Q: The target is a DUF1499 domain-containing protein from Desulfobulbaceae, possibly just one domain of it: MLKNGRTPDAVGLRQGRLSPLPPTPNAVSSQTEDEQRHVAPLAFTGDRQETHQALRQAITGYPGKVKIVTDTPAYIHCVFSSATFGFRDDVEFLLDDTSHVVHFRSASRLGYSDLGVNRRRYAALAALYRRPPRQ

The starting minibinder is: QLDFSPAELERYVRAAREVLSGRREIPEAFLELMARDGITHEGLSPEEIEELARRFLARVEEERRAQ

Modelled complex:
């Protein structure tokens, strides 16, 4: 309960990078060396501003309760929650201008296993992110 | 907090209890409950489905006690 209700210390950038994942199978990242929990980063859809806008649209278009906690030109942290099953998951996007990719970290606050939710949500967010912009 | 009608809640609680009874296919109502939260059953073990059912029933009980 207390752990589920507060932002974990791992959330945020450390020297411009996303934090390593905990040892439990309840997280995925584009910056982990653990292949079982690795997800591919997203390519930019344009410049950083256009990419940031596409990410915001994907986040707000995803079905589910979300709160955007931090939103800067290069970094977004949001929390997806489920009242039904009691999950709270921290989702972070880092827009890396050096490599022109968006790095991703998604980790559950509680439980040993996330039941694959973090990986499946990433796939859905990526699909929304790749949709063409409206005219 | 759970935003279900009384009829929906009863239907979902019954489905969760059926999951925990074992030996059954996943009830359609429980699949619907999972889908409302963006969770598909593909790739989940029976034990993981049971864990979801236990979590749901715990949330229902927690909400009843908070009233």
């Amino acid at each position: 309960m207390l752990k589920n209700g507060r932002t974990p210390d791992a959330v945020g950038l450390r020297q411009g990078r996303l934090s390593p994942l905990p040892p439990t199978p309840n997280a995925v990242s584009s910056q982990t060396e653990d292949e079982q929990r690795h997800v591919a980063p997203l390519a930019f859809t344009g410049d950083r501003q256009e990419t940031h806008q596409a990410l915001r649209q994907a986040i707000t278009g995803y079905p589910g309760k979300v709160k955007i906690v931090t939103d800067t030109p290069a970094y977004i942290h949001c929390v997806f929650s489920s009242a039904t099953f009691g999950f709270r998951d921290d989702v972070e996007f880092l827009l890396d201008d050096t490599s022109h990719v968006v790095h991703f970290r998604s980790a559950s606050r509680l439980g040993y296993s996330d039941l694959g939710v973090n990986r499946r949500r990433y796939a859905a967010l990526a699909a929304l992110y790749r949709r063409p912009p409206r005219q | 907090q759970l935003d279900f009608s009384p009829a929906e809640l009863e239907r979902y609680v019954r489905a969760a209890r059926e999951v925990l009874s074992g030996r059954r296919e996943i009830p359609e109502a429980f699949l619907e409950l999972m889908a409302r939260d963006g969770i598909t059953h593909e790739g989940l073990s029976p034990e993981e489905i049971e864990e979801l059912a236990r979590r749901f029933l715990a949330r229902v009980e927690e909400e009843r006690r908070a009233q």

A: All structures and binding outcomes here are computed by a model, not measured.

Q: The first round changes the binder's L33→F and L52→F. What happens?

A: The variant is a poorer predicted binder. In the starting design, L33 on helix 2 rests against the target's T84 and F85, while L52 on helix 3 meets its F85, F87 and L115. With both phenylalanines, the model cannot place the binder reliably. The rings may crowd this patch, though either could be responsible.

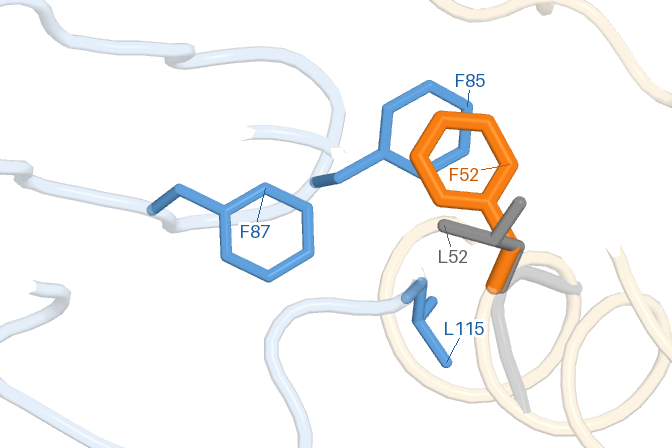
L52→F is overlaid on the earlier pose near F85, F87 and L115, with the old side chain gray, the new one orange and target residues blue. Only one of the repeated predictions is pictured each time, with dashes for its possible hydrogen bonds; a bond that most other predictions lack is treated as absent in the text.

Q: What about L52→I alone?

A: It too is a poorer predicted binder, with no dependable placement. Isoleucine is as hydrophobic as leucine but branches closer to the backbone, so leucine's shape probably matters beside the target's aromatic rings.

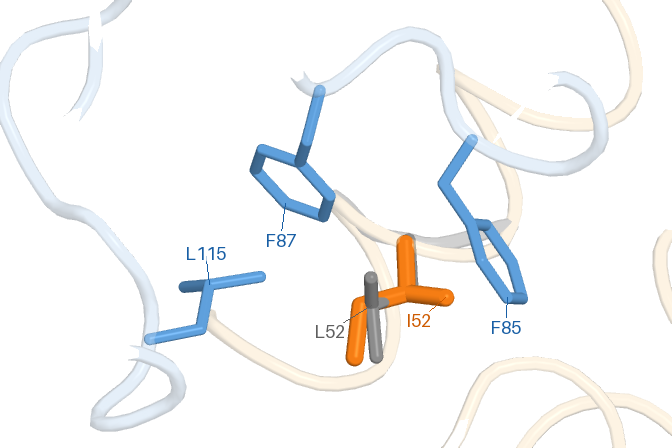
L52→I is overlaid on the earlier pose, with target F85, F87 and L115.

Q: How do M34→E and D37→V fare together on helix 2?

A: They give a poorer predicted binder. M34 only grazes the target's F85, whereas D37 lies against it and hydrogen-bonds to target S82. The variant's position is uncertain. Valine cannot make that bond, and glutamate brings charge near a nonpolar ring, so both are plausible causes.

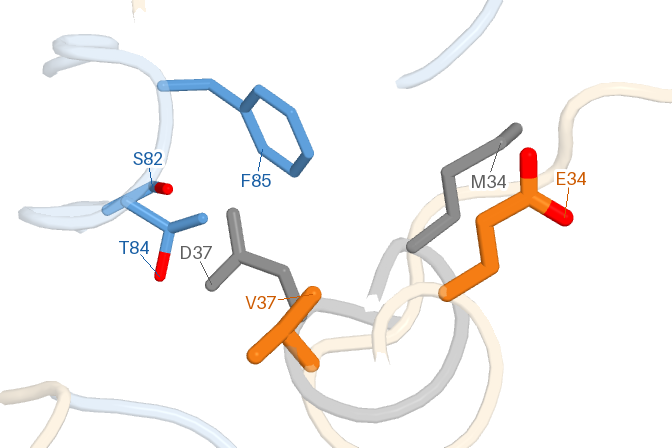
D37→V and M34→E appear on the earlier pose beside target S82, T84 and F85.

Q: And I39→G, in the loop after helix 2?

A: This is a far better predicted binder and becomes the incumbent. I39 sits against the target's F85, while glycine merely brushes its F87, S113 and L115. The binder shifts: its D37 gains hydrogen bonds to the backbone of target A83 and T84, its L2 reaches T84, and its L44 leaves target L115. Removing a branched side chain seems to allow a better seating, even at the cost of a hydrophobic contact.

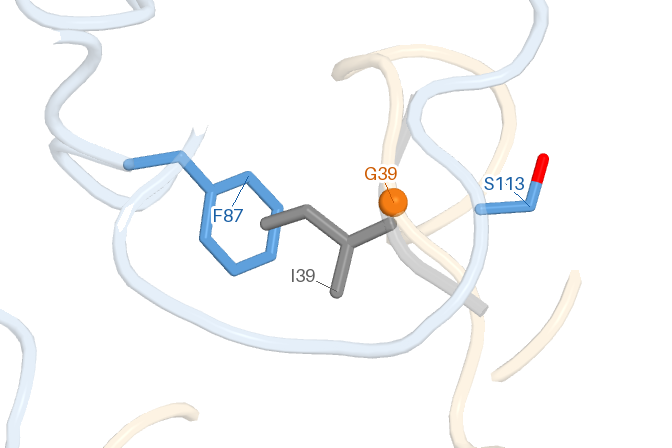
I39→G is shown near target F87 and S113, with the old binder overlaid on the new pose.

Q: With G39 carried forward, what does L2→F do?

A: It makes a far poorer predicted binder. L2, near the binder's N-terminus, leans on the target's T84, and with phenylalanine there is no trustworthy arrangement of the complex. A rigid ring may be too bulky for that spot.

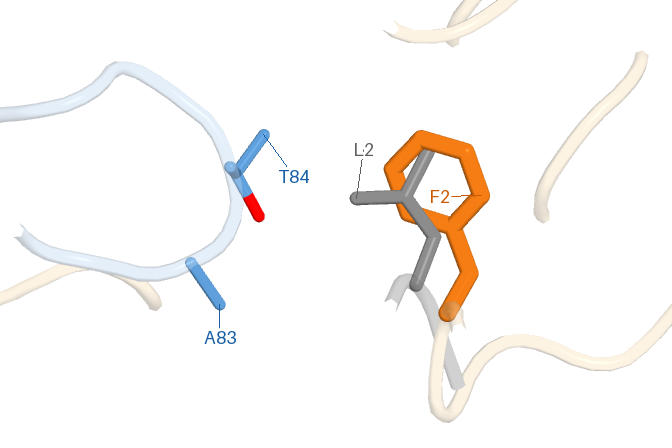
L2→F is superimposed on the earlier pose by target A83 and T84.

Q: Next come F4→M and D37→S. What is the result?

A: A far poorer predicted binder, which the model cannot position with confidence. F4, in the N-terminal loop, only skims the target's T84. D37 hydrogen-bonds to target S82 and to the backbone of A83, T84 and F85. A carboxylate can accept bonds from several directions, and short, neutral serine is unlikely to replace it, although the pairing leaves the cause unproven.

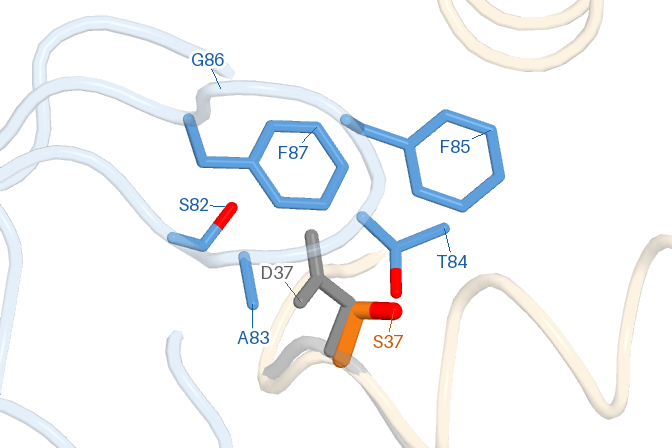
D37→S is set on the earlier pose beside the target stretch from S82 to F87.

Q: What about L52→Y with F56→A, both on helix 3?

A: That pair is a far poorer predicted binder. In the incumbent, L52 contacts the target's F85 and F87, and F56 covers its T84 and F85. No clear binding position emerges afterward. Tyrosine adds bulk and a hydroxyl while alanine removes a ring, and either could spoil the nonpolar surface around F85.

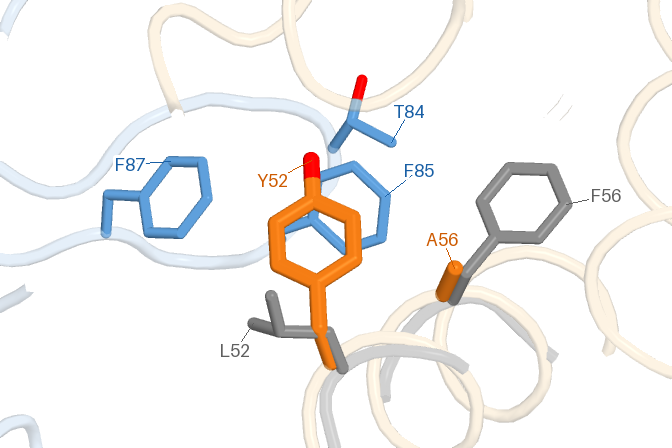
L52→Y and F56→A are overlaid on the earlier pose with target T84, F85 and F87.

Q: How does T40→L with R55→K compare?

A: It is a far poorer predicted binder than the incumbent, and its placement is unreliable. The binder's loop residue T40 rests on target L115, and its R55 on helix 3 lies near the similarly charged target R88. Lysine keeps that positive charge, and leucine might be expected to suit L115, so these contacts do not explain the result.

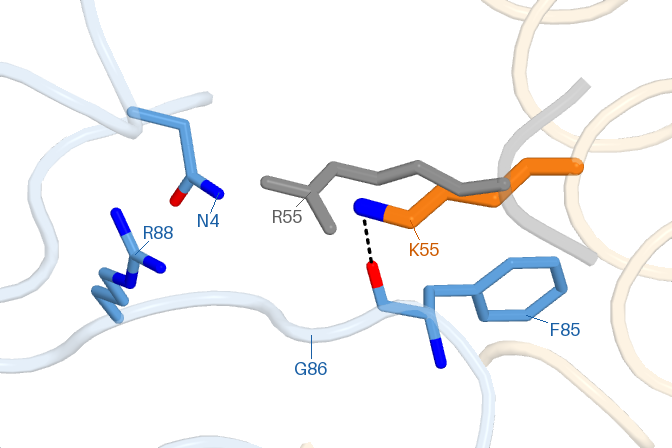
R55→K is shown with target N4, F85, G86 and R88.

Q: And L2→F combined with A35→G?

A: Again the variant is a far poorer predicted binder, without a dependable pose. L2 normally meets the target's T84, while A35 on helix 2 has only a glancing contact with its L115. Glycine can loosen a helix, but L2→F alone already has this outcome, so little can be concluded about position 35.

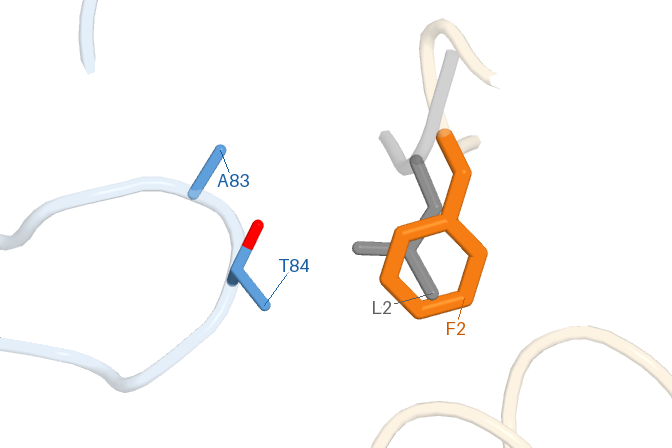
L2→F lies on the earlier pose next to target A83 and T84.

Q: What comes of G39→M and E42→I in the binder's loop?

A: A better predicted binder, and the new incumbent. Where glycine makes only faint contact, M39 settles against the target's F87, L110 and G111. At position 42, a backbone-to-backbone hydrogen bond with target Y112 gives way to isoleucine packing against that tyrosine.

Elsewhere, the binder's D37 gains a hydrogen bond to the side chain of target T84, and its R59 gains one to T84's backbone. Binder L33 loses contact with T84, and binder L44 with target L110. The added nonpolar packing plausibly helps, but the credit belongs to the pair.

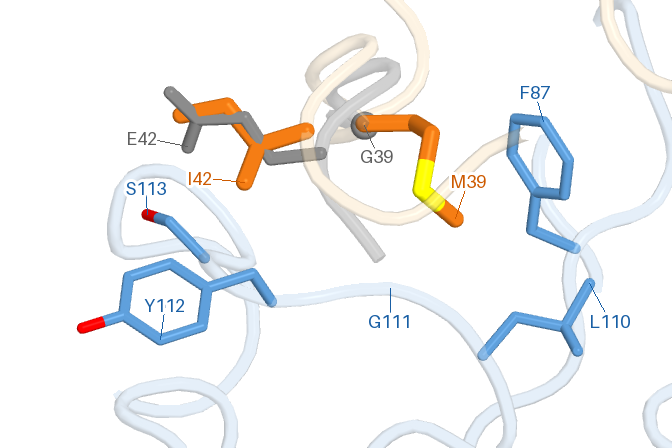
G39→M and E42→I are shown among target F87, L110, G111, Y112 and S113.

Q: Keeping M39 and I42, what about E48→L and R55→D on helix 3?

A: This variant is a better predicted binder and takes over as the incumbent. E48 touches the target's M1 and hydrogen-bonds to its backbone; leucine keeps the contact without the bond. R55 just grazes M1, and D55 has no consistent target partner. The binder's L33 also regains target T84. Leucine may suit methionine's nonpolar side chain, and aspartate may sit more comfortably in the neighborhood of target R88, but the two effects cannot be separated.

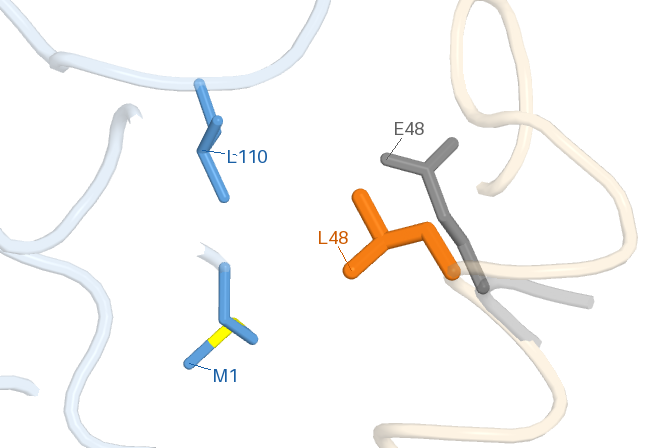
E48→L is shown with target M1 and L110.

Q: With L48 and D55 carried forward too, how do D37→N and M39→G fare?

A: The result is a far poorer predicted binder with no reliable placement. D37 bonds to the target's S82 and T84 and to the backbone of T84 and F85. Asparagine is similar in size, but loses the charge and swaps an accepting oxygen for a donor group. Glycine also gives up M39's packing on target F87, L110 and G111. Its earlier tolerance points toward D37→N, though the binder has changed since then.

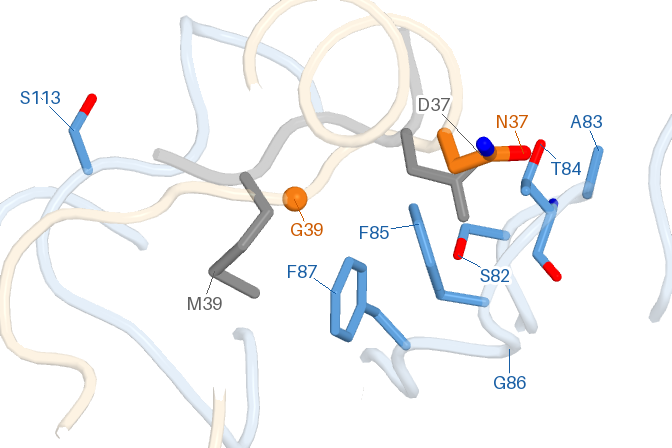
D37→N and M39→G are overlaid on the earlier pose near target S82 through F87 and S113.

Q: What do L33→N and F56→H give?

A: A far poorer predicted binder. L33 lies against the target's T84 and F85, and F56 against T84; once they are replaced, the model finds no convincing complex. Both replacements are more polar, and burying them without hydrogen-bond partners is likely to be costly.

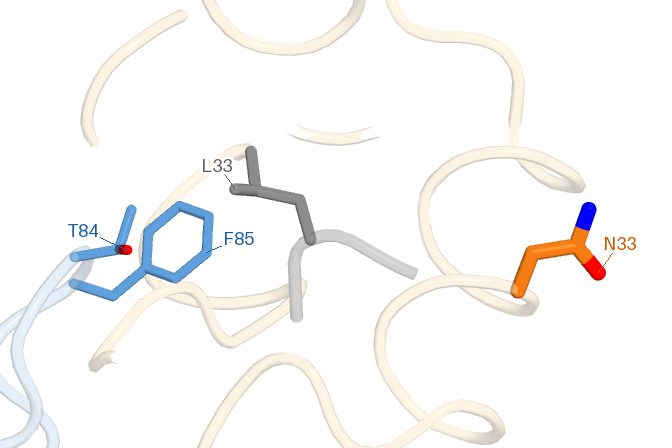
L33→N is placed on the earlier pose beside target T84 and F85.

Q: And G38→M with L48→F?

A: Together they make a far poorer predicted binder whose position is uncertain. G38, in the binder's loop, passes lightly by the target's S113, D114, L115 and V117, while L48 contacts its M1. There may be no room for a side chain at 38, or the loop may need glycine's flexibility. The larger ring at 48 could also interfere.

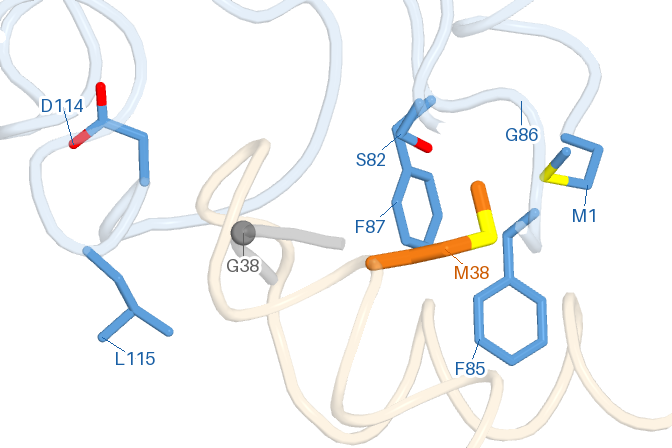
G38→M is superimposed on the earlier pose near target F85, G86, F87, D114 and L115.

Q: How about M39→D and I42→A?

A: This is a far poorer predicted binder, again lacking a dependable pose. M39 covers the target's F87, L110 and G111, and I42 meets its Y112. Aspartate puts a charge where the surface is largely nonpolar, and alanine has less reach toward the tyrosine, so the loop probably loses useful packing.

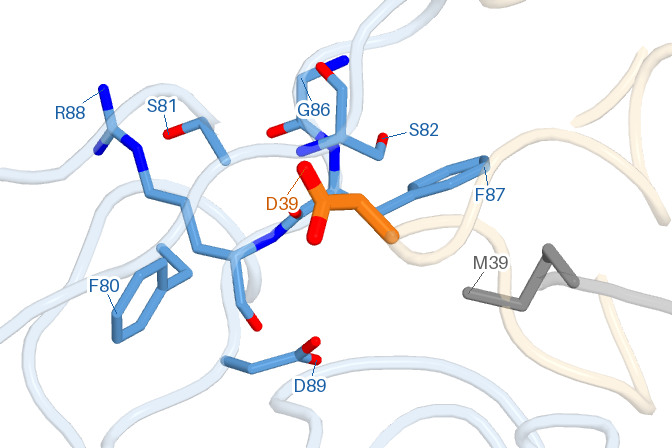
M39→D is overlaid on the earlier pose with target residues including S82, F87, R88 and D89.

Q: What does the single change L44→K do?

A: It yields a far poorer predicted binder that cannot be placed confidently. L44, in the loop before helix 3, hardly meets the target's G111, so its target contacts offer little explanation. Leucine may instead help hold the binder's own loop in shape.

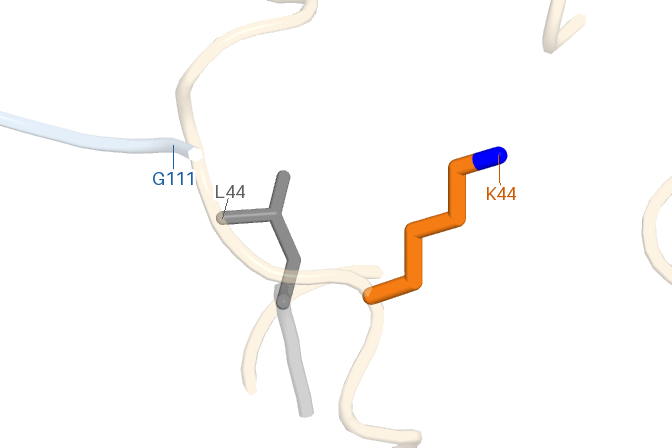
L44→K appears on the earlier pose near target G111.

Q: And D37→E with L48→E?

A: The variant is a far poorer predicted binder. Yet E37 retains aspartate's contacts with the target's S82, T84, F85 and F87, and adds a hydrogen bond to the backbone of A83. E48 still touches target M1, as leucine does. The contacts therefore do not account for the drop. The longer side chain at 37 might be strained, or the charge at 48 might be unfavorable.

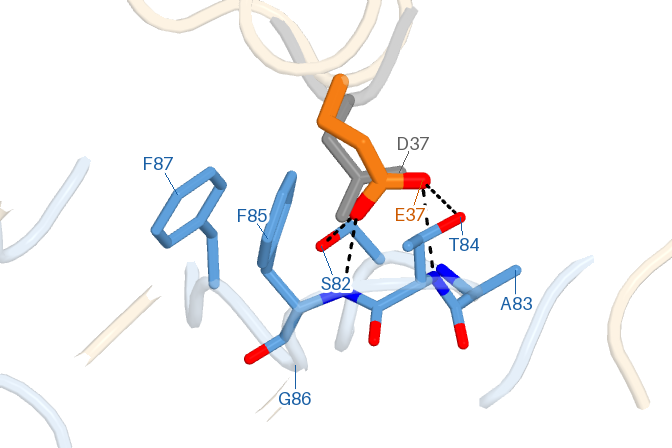
D37→E is shown beside the target stretch from S82 to F87.

Q: What about M39→L by itself?

A: It is a far poorer predicted binder. Methionine fits against the target's F87, L110 and G111, but leucine leaves no reliable pose. Since glycine also outperforms isoleucine here, the site seems to disfavor branching, while methionine's slender, flexible chain can adapt to it.

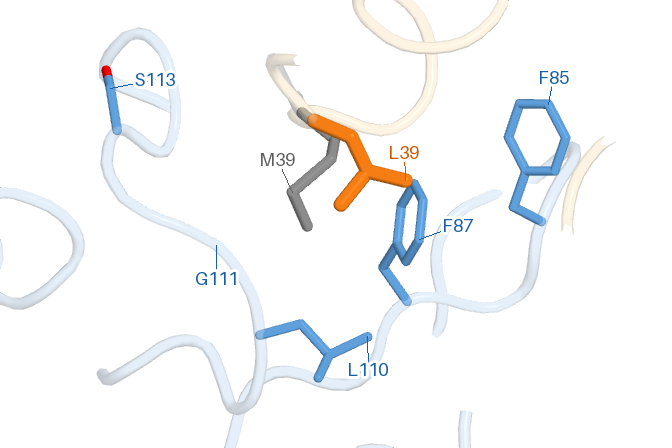
M39→L is overlaid on the earlier pose among target F85, F87, L110, G111 and S113.

Q: Which design is best overall?

A: The incumbent, carrying I39→M, E42→I, E48→L and R55→D, is a far better predicted binder than the start, and the model is confident in its interface. Its sequence is: QLDFSPAELERYVRAAREVLSGRREIPEAFLELMARDGMTHIGLSPELIEELARDFLARVEEERRAQ

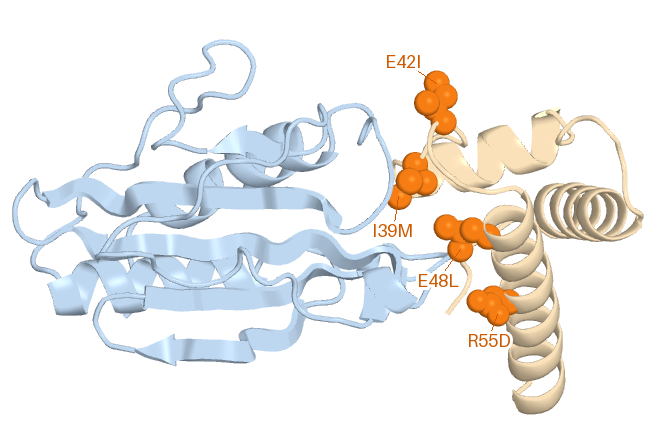
The whole final complex shows the target in pale blue, the binder in pale orange and side chains that differ from the start as orange spheres.

Q: What does this target want from a binder?

A: The predictions favor a polar anchor surrounded by closely fitted nonpolar side chains. The anchor is the binder's D37, which hydrogen-bonds along the target's S82 to F85 stretch, while binder R59 bonds to the backbone of A83 and T84. Every variant replacing D37 is a poorer predicted binder, although each carries a second change.

Around it, the binder's L2, F30, L33, M34, L52 and F56 enclose the target's T84 and F85, with L52 also reaching F87. In the binder's loop, the predictions favor unbranched methionine at 39 against target F87, L110 and G111, together with isoleucine at 42 against Y112, and retaining G38, T40 and L44. On helix 3, they favor leucine at 48 against target M1, paired with aspartate at 55.

They disfavor phenylalanine at binder position 2, isoleucine at 52, branched side chains at 39 and lysine at 44. Paired changes also caution against bulkier or more polar replacements around the target's T84 and F85. Shape appears to matter as much as hydrophobicity, since even conservative swaps can undo the predicted fit.